Side-chain replacements in a nanobody against an Hpt domain

The nanobody covers a largely helical surface on an Hpt domain-containing protein from Eubacteriales, where hydrophobic side chains lie among charged ones. Every binding verdict here comes from evaluating predicted structures, so neither structures nor outcomes are measured.

Target: MTLRECYETVGGSYDRVVERLGSAALVDKYIRRVPGDRSYQMLLDAMAAHREEEAFRAAHTLKGFCLTLGLDDLASSAGELTEALRHGRTPEADGLLRKVTADYERTVRAIAQLPARKESAGHI

Starting nanobody: QVQLVESGGGSVQAGGSLRLSCAASGNISRINIMGWFRQGPGKEREGVASIRTDDGYTYYTDSVKGRFTISQDNAKNTIYLQMNSLKPEDTAMYFCAGSIVAFSDYIPEEDVQYWGRGTQVTVSS

Numbering is sequential along each chain, rather than by an antibody scheme. Initially, the binder's CDR3 covers target K29, Y30, R33, D37, F65 and L69, while CDR2 meets target F56, R57 and H60. Each variant is built on and compared with the template, the best design so far.

1. Given R52F, S104D and E110D, the model expects diminished binding. In CDR3, S104 hydrogen-bonds to target D37, whereas aspartate sets a negative charge beside another, a plausible cost. Binder position 110 loses its backbone bond to target K29, while F52 in CDR2 keeps the arginine's packing on target H60. The starting design remains the template.

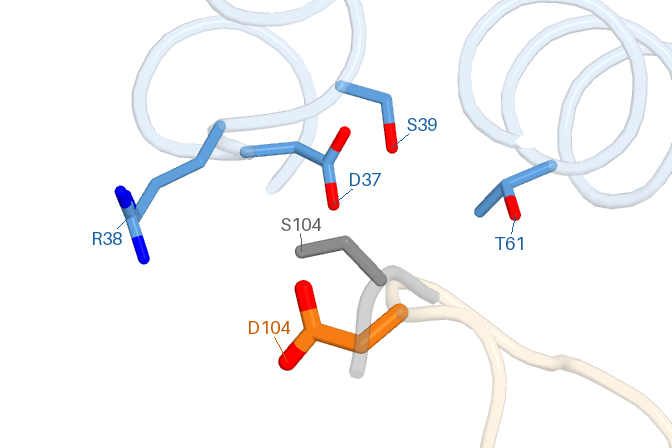
S104D beside target D37, R38, S39 and T61, with the old side chain gray, the new one orange and target residues blue. Each close-up shows one of several predicted models, with close polar atoms joined by dashes; the text counts only contacts that most of the models share.

2. Variant R30S/D105S/Q113N is predicted to be strongly affinity-enhancing. Binder R30 in CDR1 only grazes target R20, L21 and G22, and D105 grazes target R57; neither serine makes a lasting contact. The shorter N113 keeps the hydrogen bond to target Y30. Removing an arginine near target R20 may help, but the contacts do not explain so large a gain. All three replacements enter the template.

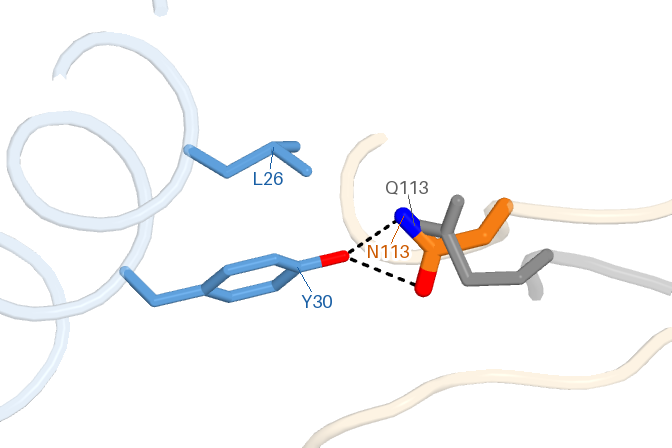
Q113N with target L26 and Y30.

3. The binder bearing F103L and D111N is modelled to engage the target far less tightly than the template does. F103 lies against target R33, D37, F65 and L69, but the smaller leucine reaches only R33 and F65. Neutral N111 reduces a salt bridge with target R33 to a hydrogen bond. Either loss could matter.

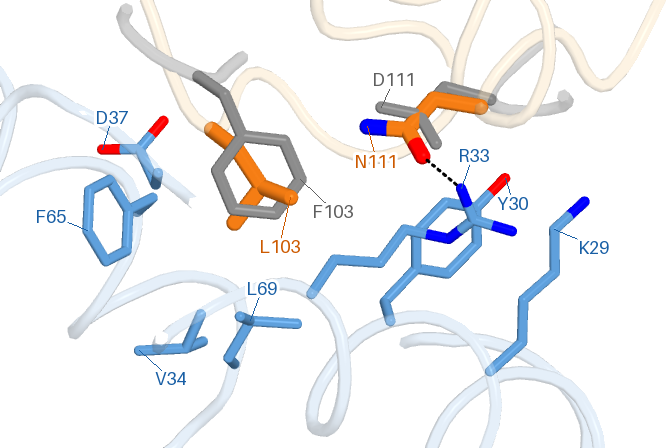
F103L and D111N among target K29, Y30, R33, V34, D37, F65 and L69.

4. Predicted affinity after S104L, I107L and N113Q: greatly reduced. Lacking a hydroxyl, L104 keeps its backbone bond to target D37 but loses the serine's bonds to that side chain and the target R38 backbone. Q113 rests on target Y30 without hydrogen-bonding, and position 107 has no steady contact either way. The lost polar bonds are the likely cost.

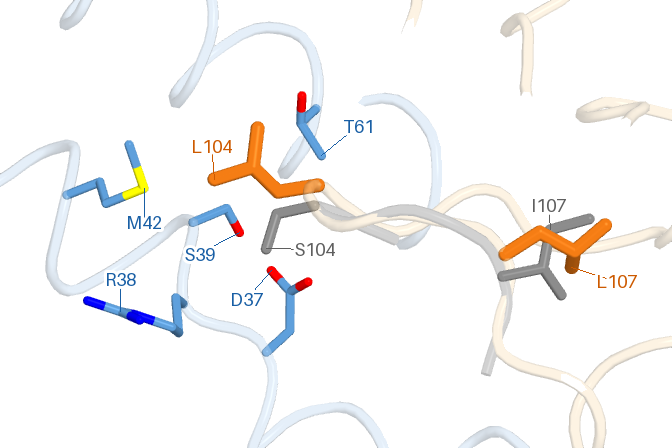
S104L and I107L with target D37, R38, S39, M42 and T61.

5. The pair S99L and I100F is worth a look, because it sharply impairs predicted binding. In CDR3, F100 adds target L26 to the isoleucine's contacts with L21 and Y30, while L99 loses the serine's light touch on target Y30. The added bulk may fit poorly, though the contacts leave the drop unexplained.

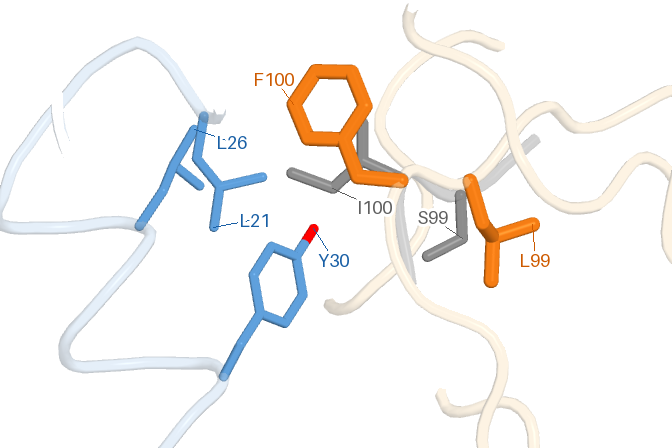
I100F and S99L near target L21, L26 and Y30.

6. Carrying Y57M and F103L, the binder is expected to bind much worse than the template. No reliable arrangement of the complex emerges, so the new contacts are unknown. The replacements remove two aromatic rings: binder Y57, which lies against target R57, and F103, which reaches target F65 and L69.

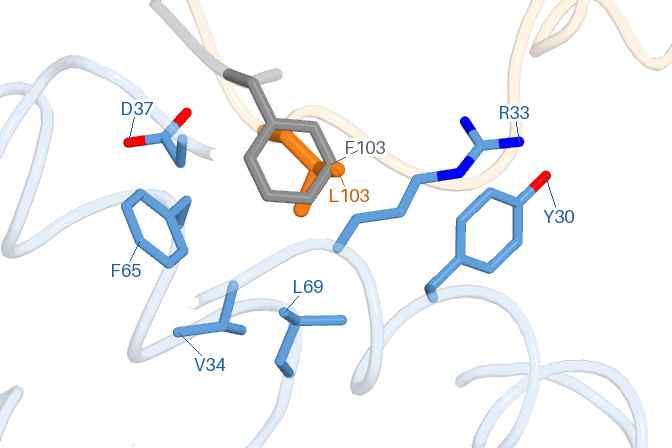
F103L with target Y30, R33, V34, D37, F65 and L69.

7. Given I100L and N113D, the model expects improved binding. Leucine keeps target L21 and Y30 and reaches L26 without the bulk of a ring. D113 retains the hydrogen bond to target Y30, packs against it and adds a salt bridge with target K29. Binder S99 also gains a bond to Y30. Shape and charge may both contribute, and this variant becomes the template.

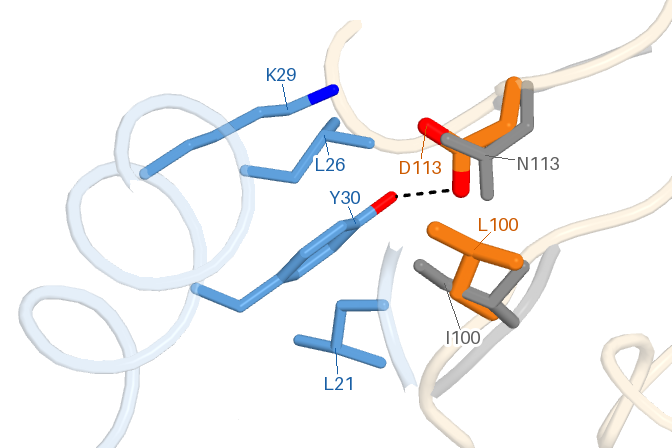
I100L and N113D beside target L21, L26, K29 and Y30.

8. Variant R52Y/S104R is predicted to be strongly affinity-lowering. Y52 packs on target H60, ending the arginine's proximity to like-charged target R57 but also its hydrogen bond to T61. R104 trades the serine's hydrogen bonds for a salt bridge with target D37. The binder shifts and L100 leaves target L21 and L26, suggesting that the larger residue at 104 or the ring at 52 disturbs the fit.

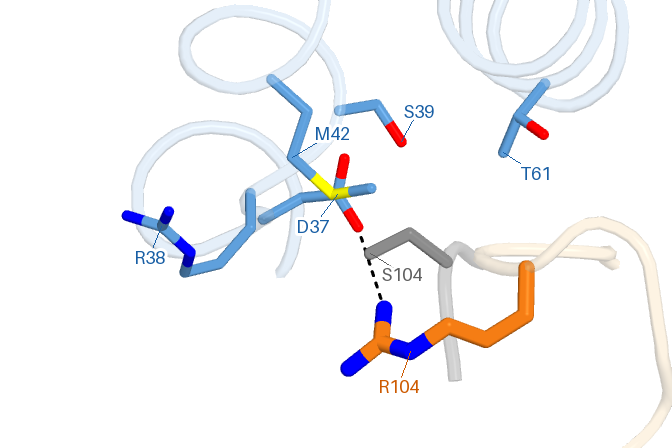
S104R with target D37, R38, S39, M42 and T61.

9. The binder bearing E110W and D111S is modelled to hold the target far less tightly than the template does. W110 gives up the backbone bond to target K29 and settles against R33, D37 and F65. S111 loses the salt bridge to target R33 and only brushes Y30. The binder moves and several CDR2 contacts disappear, so the tryptophan's gains apparently fail to compensate.

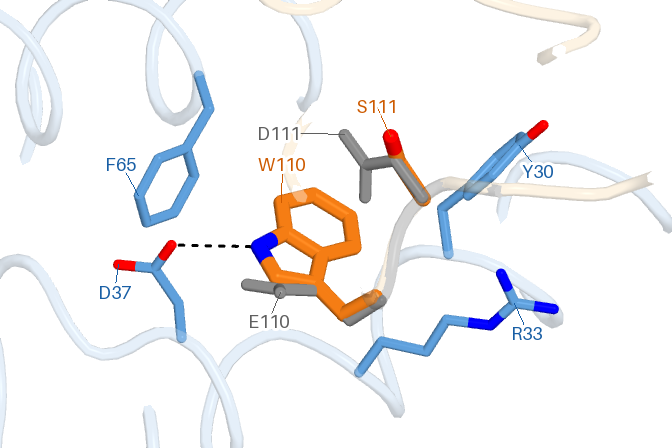
E110W and D111S with target Y30, R33, D37 and F65, the old binder overlaid on the new pose.

10. Predicted affinity after N32Q and S105D: much reduced. Q32 in CDR1 skims target T68, as the asparagine does. Restoring aspartate at 105 makes a salt bridge with target R57, but binder L100 loses target L26 and V101 loses L69. That hydrophobic packing may be worth more than the new charge pair.

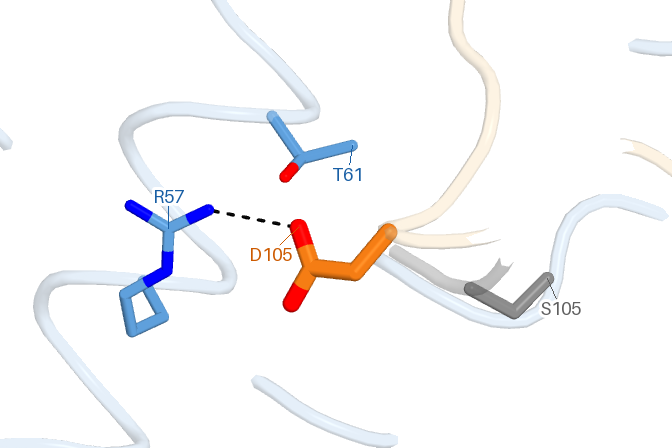
S105D near target R57 and T61, the old binder overlaid on the new pose.

11. Combining N32Q with S104R is instructive, because it severely impairs predicted binding. Q32 now hydrogen-bonds to target T68 and the G64 backbone. R104, however, loses the serine's bonds and sits near target R33, where repulsion is likely. Binder E110 also loses its backbone bond to target K29.

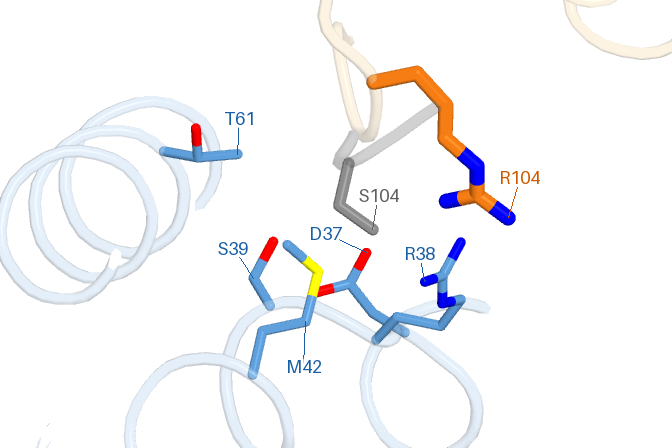
S104R alongside target D37, R38, S39, M42 and T61.

12. Carrying I31L and N32Q, the binder is expected to bind far worse than the template. Position 31 stays clear of the target, and Q32 again bonds to target G64 and T68. Meanwhile binder S99, L100 and F103 lose contact with target Y30, L21 and L69, respectively. Changes in CDR1 may thus unsettle CDR3.

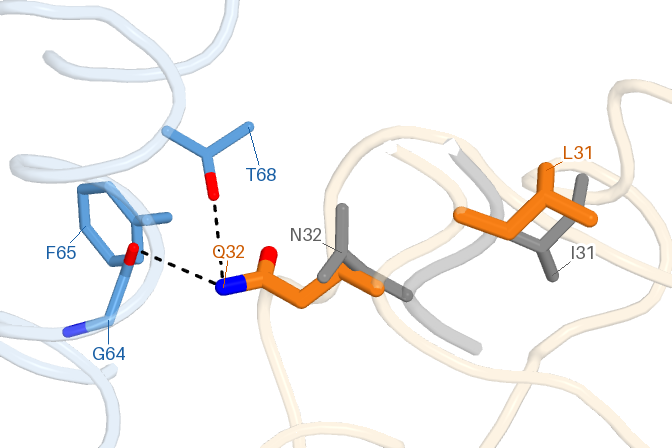
N32Q and I31L with target G64, F65 and T68.

13. Given R52Y and V101F, the model expects greatly diminished binding. It cannot place this binder with confidence, so any explanation is tentative. V101 sits against target Y30 and L69, where a ring may be too large, and Y52 removes the arginine that bonds to target T61.

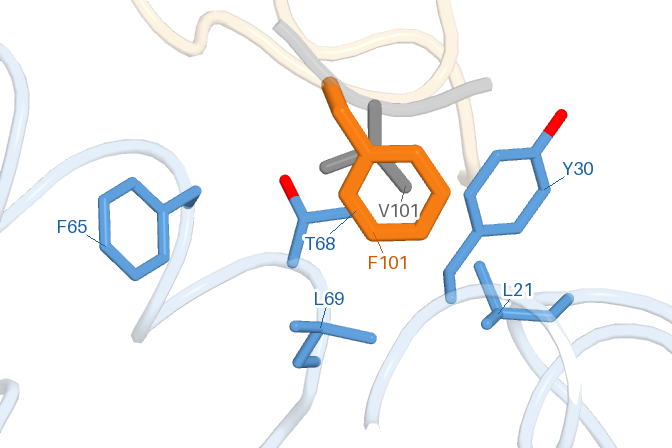
V101F among target L21, Y30, F65, T68 and L69.

14. Variant S29G/N32Q/S104R is predicted to lower affinity sharply. Binder position 29 has no stable contact before or after. Q32 bonds to target G64 and T68, and R104 pairs with target D37. Yet the serine's bonds are gone, and binder R52, E110 and D111 lose contacts with target T61, K29 and Y30, respectively, which probably outweighs the gains.

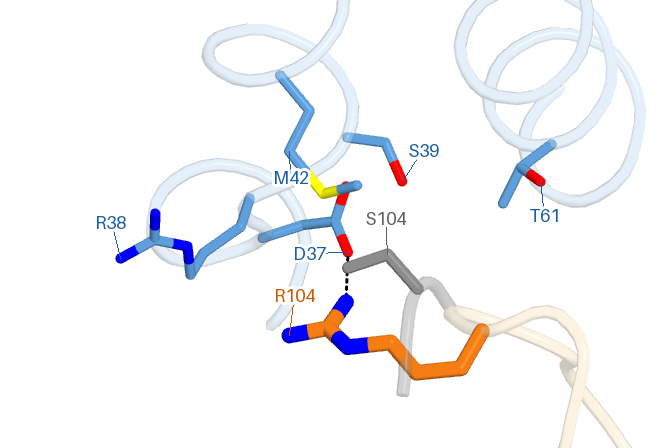
S104R near target D37, R38, S39, M42 and T61.

15. The binder bearing N32Q, R52Y and S104R is modelled to engage the target much less tightly than the template does. Q32 meets target G64 and T68, Y52 trades target T61 for H60, and R104 bridges to target D37. Each finds a partner, but CDR3 loses contacts with target L21, K29 and Y30, suggesting that the loop is less well seated.

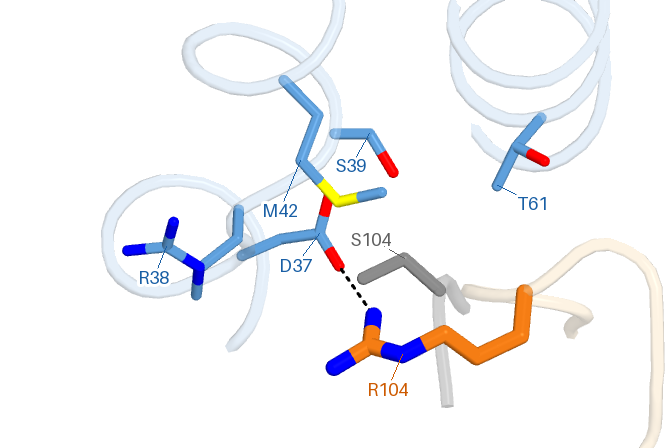
S104R shown with target D37, R38, S39, M42 and T61.

16. Predicted affinity after I31L, R52Y and S105D: greatly reduced. L31 makes no lasting contact, Y52 again exchanges target T61 for H60, and D105 bridges to target R57. Binder S99 loses target Y30 and F103 loses L69, so gains along one edge may come at the expense of the CDR3 patch.

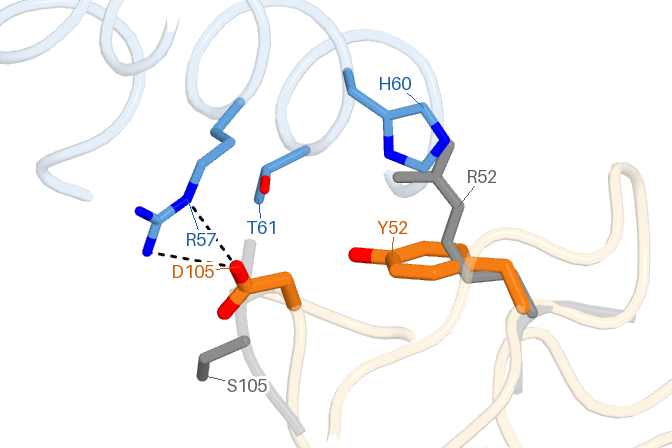
R52Y and S105D with target R57, H60 and T61, the old binder overlaid on the new pose.

17. The pair Y57S and S99T merits a look, because it heavily impairs predicted binding. No dependable model of the complex results. Serine removes the binder ring that rests on target R57, and threonine adds a methyl group where S99 bonds to target Y30. Their effects cannot be separated.

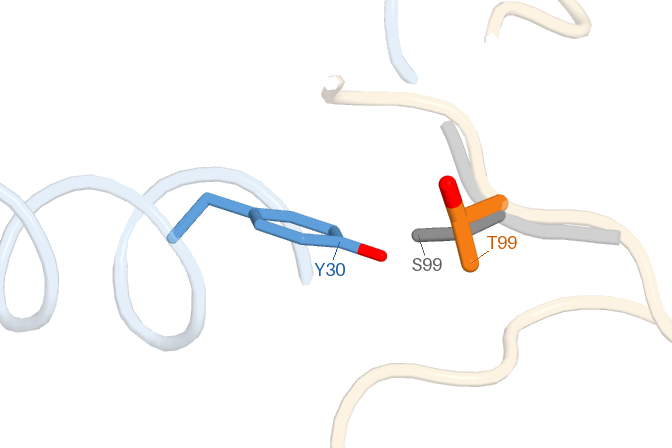
S99T beside target Y30.

The best design is variant 7, which differs from the start by R30S, I100L, D105S and Q113D. It is predicted to bind far better than the starting nanobody, with a confidently modelled interface.

Final nanobody: QVQLVESGGGSVQAGGSLRLSCAASGNISSINIMGWFRQGPGKEREGVASIRTDDGYTYYTDSVKGRFTISQDNAKNTIYLQMNSLKPEDTAMYFCAGSLVAFSSYIPEEDVDYWGRGTQVTVSS

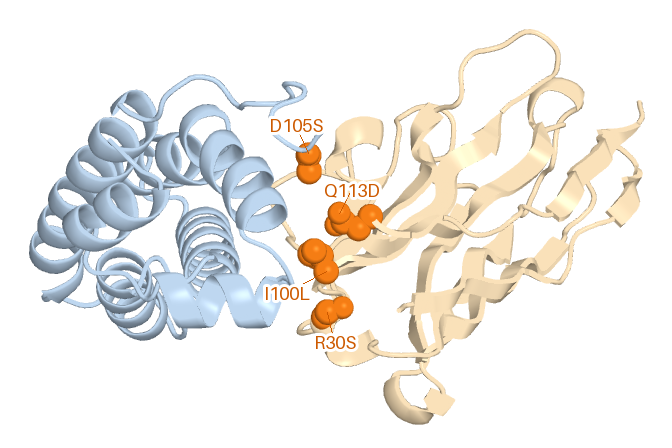
The final complex, with the target pale blue, the binder pale orange and side chains that differ from the start as orange spheres.

Because replacements always come in groups, preferences at single positions are inferences. The predictions favor a CDR3 that covers the target's hydrophobic patch, with leucine at 100 against L21, L26 and Y30, compact valine at 101 against Y30 and L69, and phenylalanine at 103 reaching F65 and L69. Around it they favor serines at 99 and 104, bonding to target Y30 and D37, and aspartates at 111 and 113, pairing with target R33 and K29. Binder E110 contributes a backbone bond, and CDR2 adds R52 against target T61, with D55 and Y57 against target R57.

The predictions disfavor variants with more bulk at binder positions 99 to 101, an aromatic residue at 52, glutamine at 32, aspartate at 105, or the loss of Y57, F103, S104 or D111. New salt bridges and hydrogen bonds appear to help only while the existing CDR3 contacts stay in place.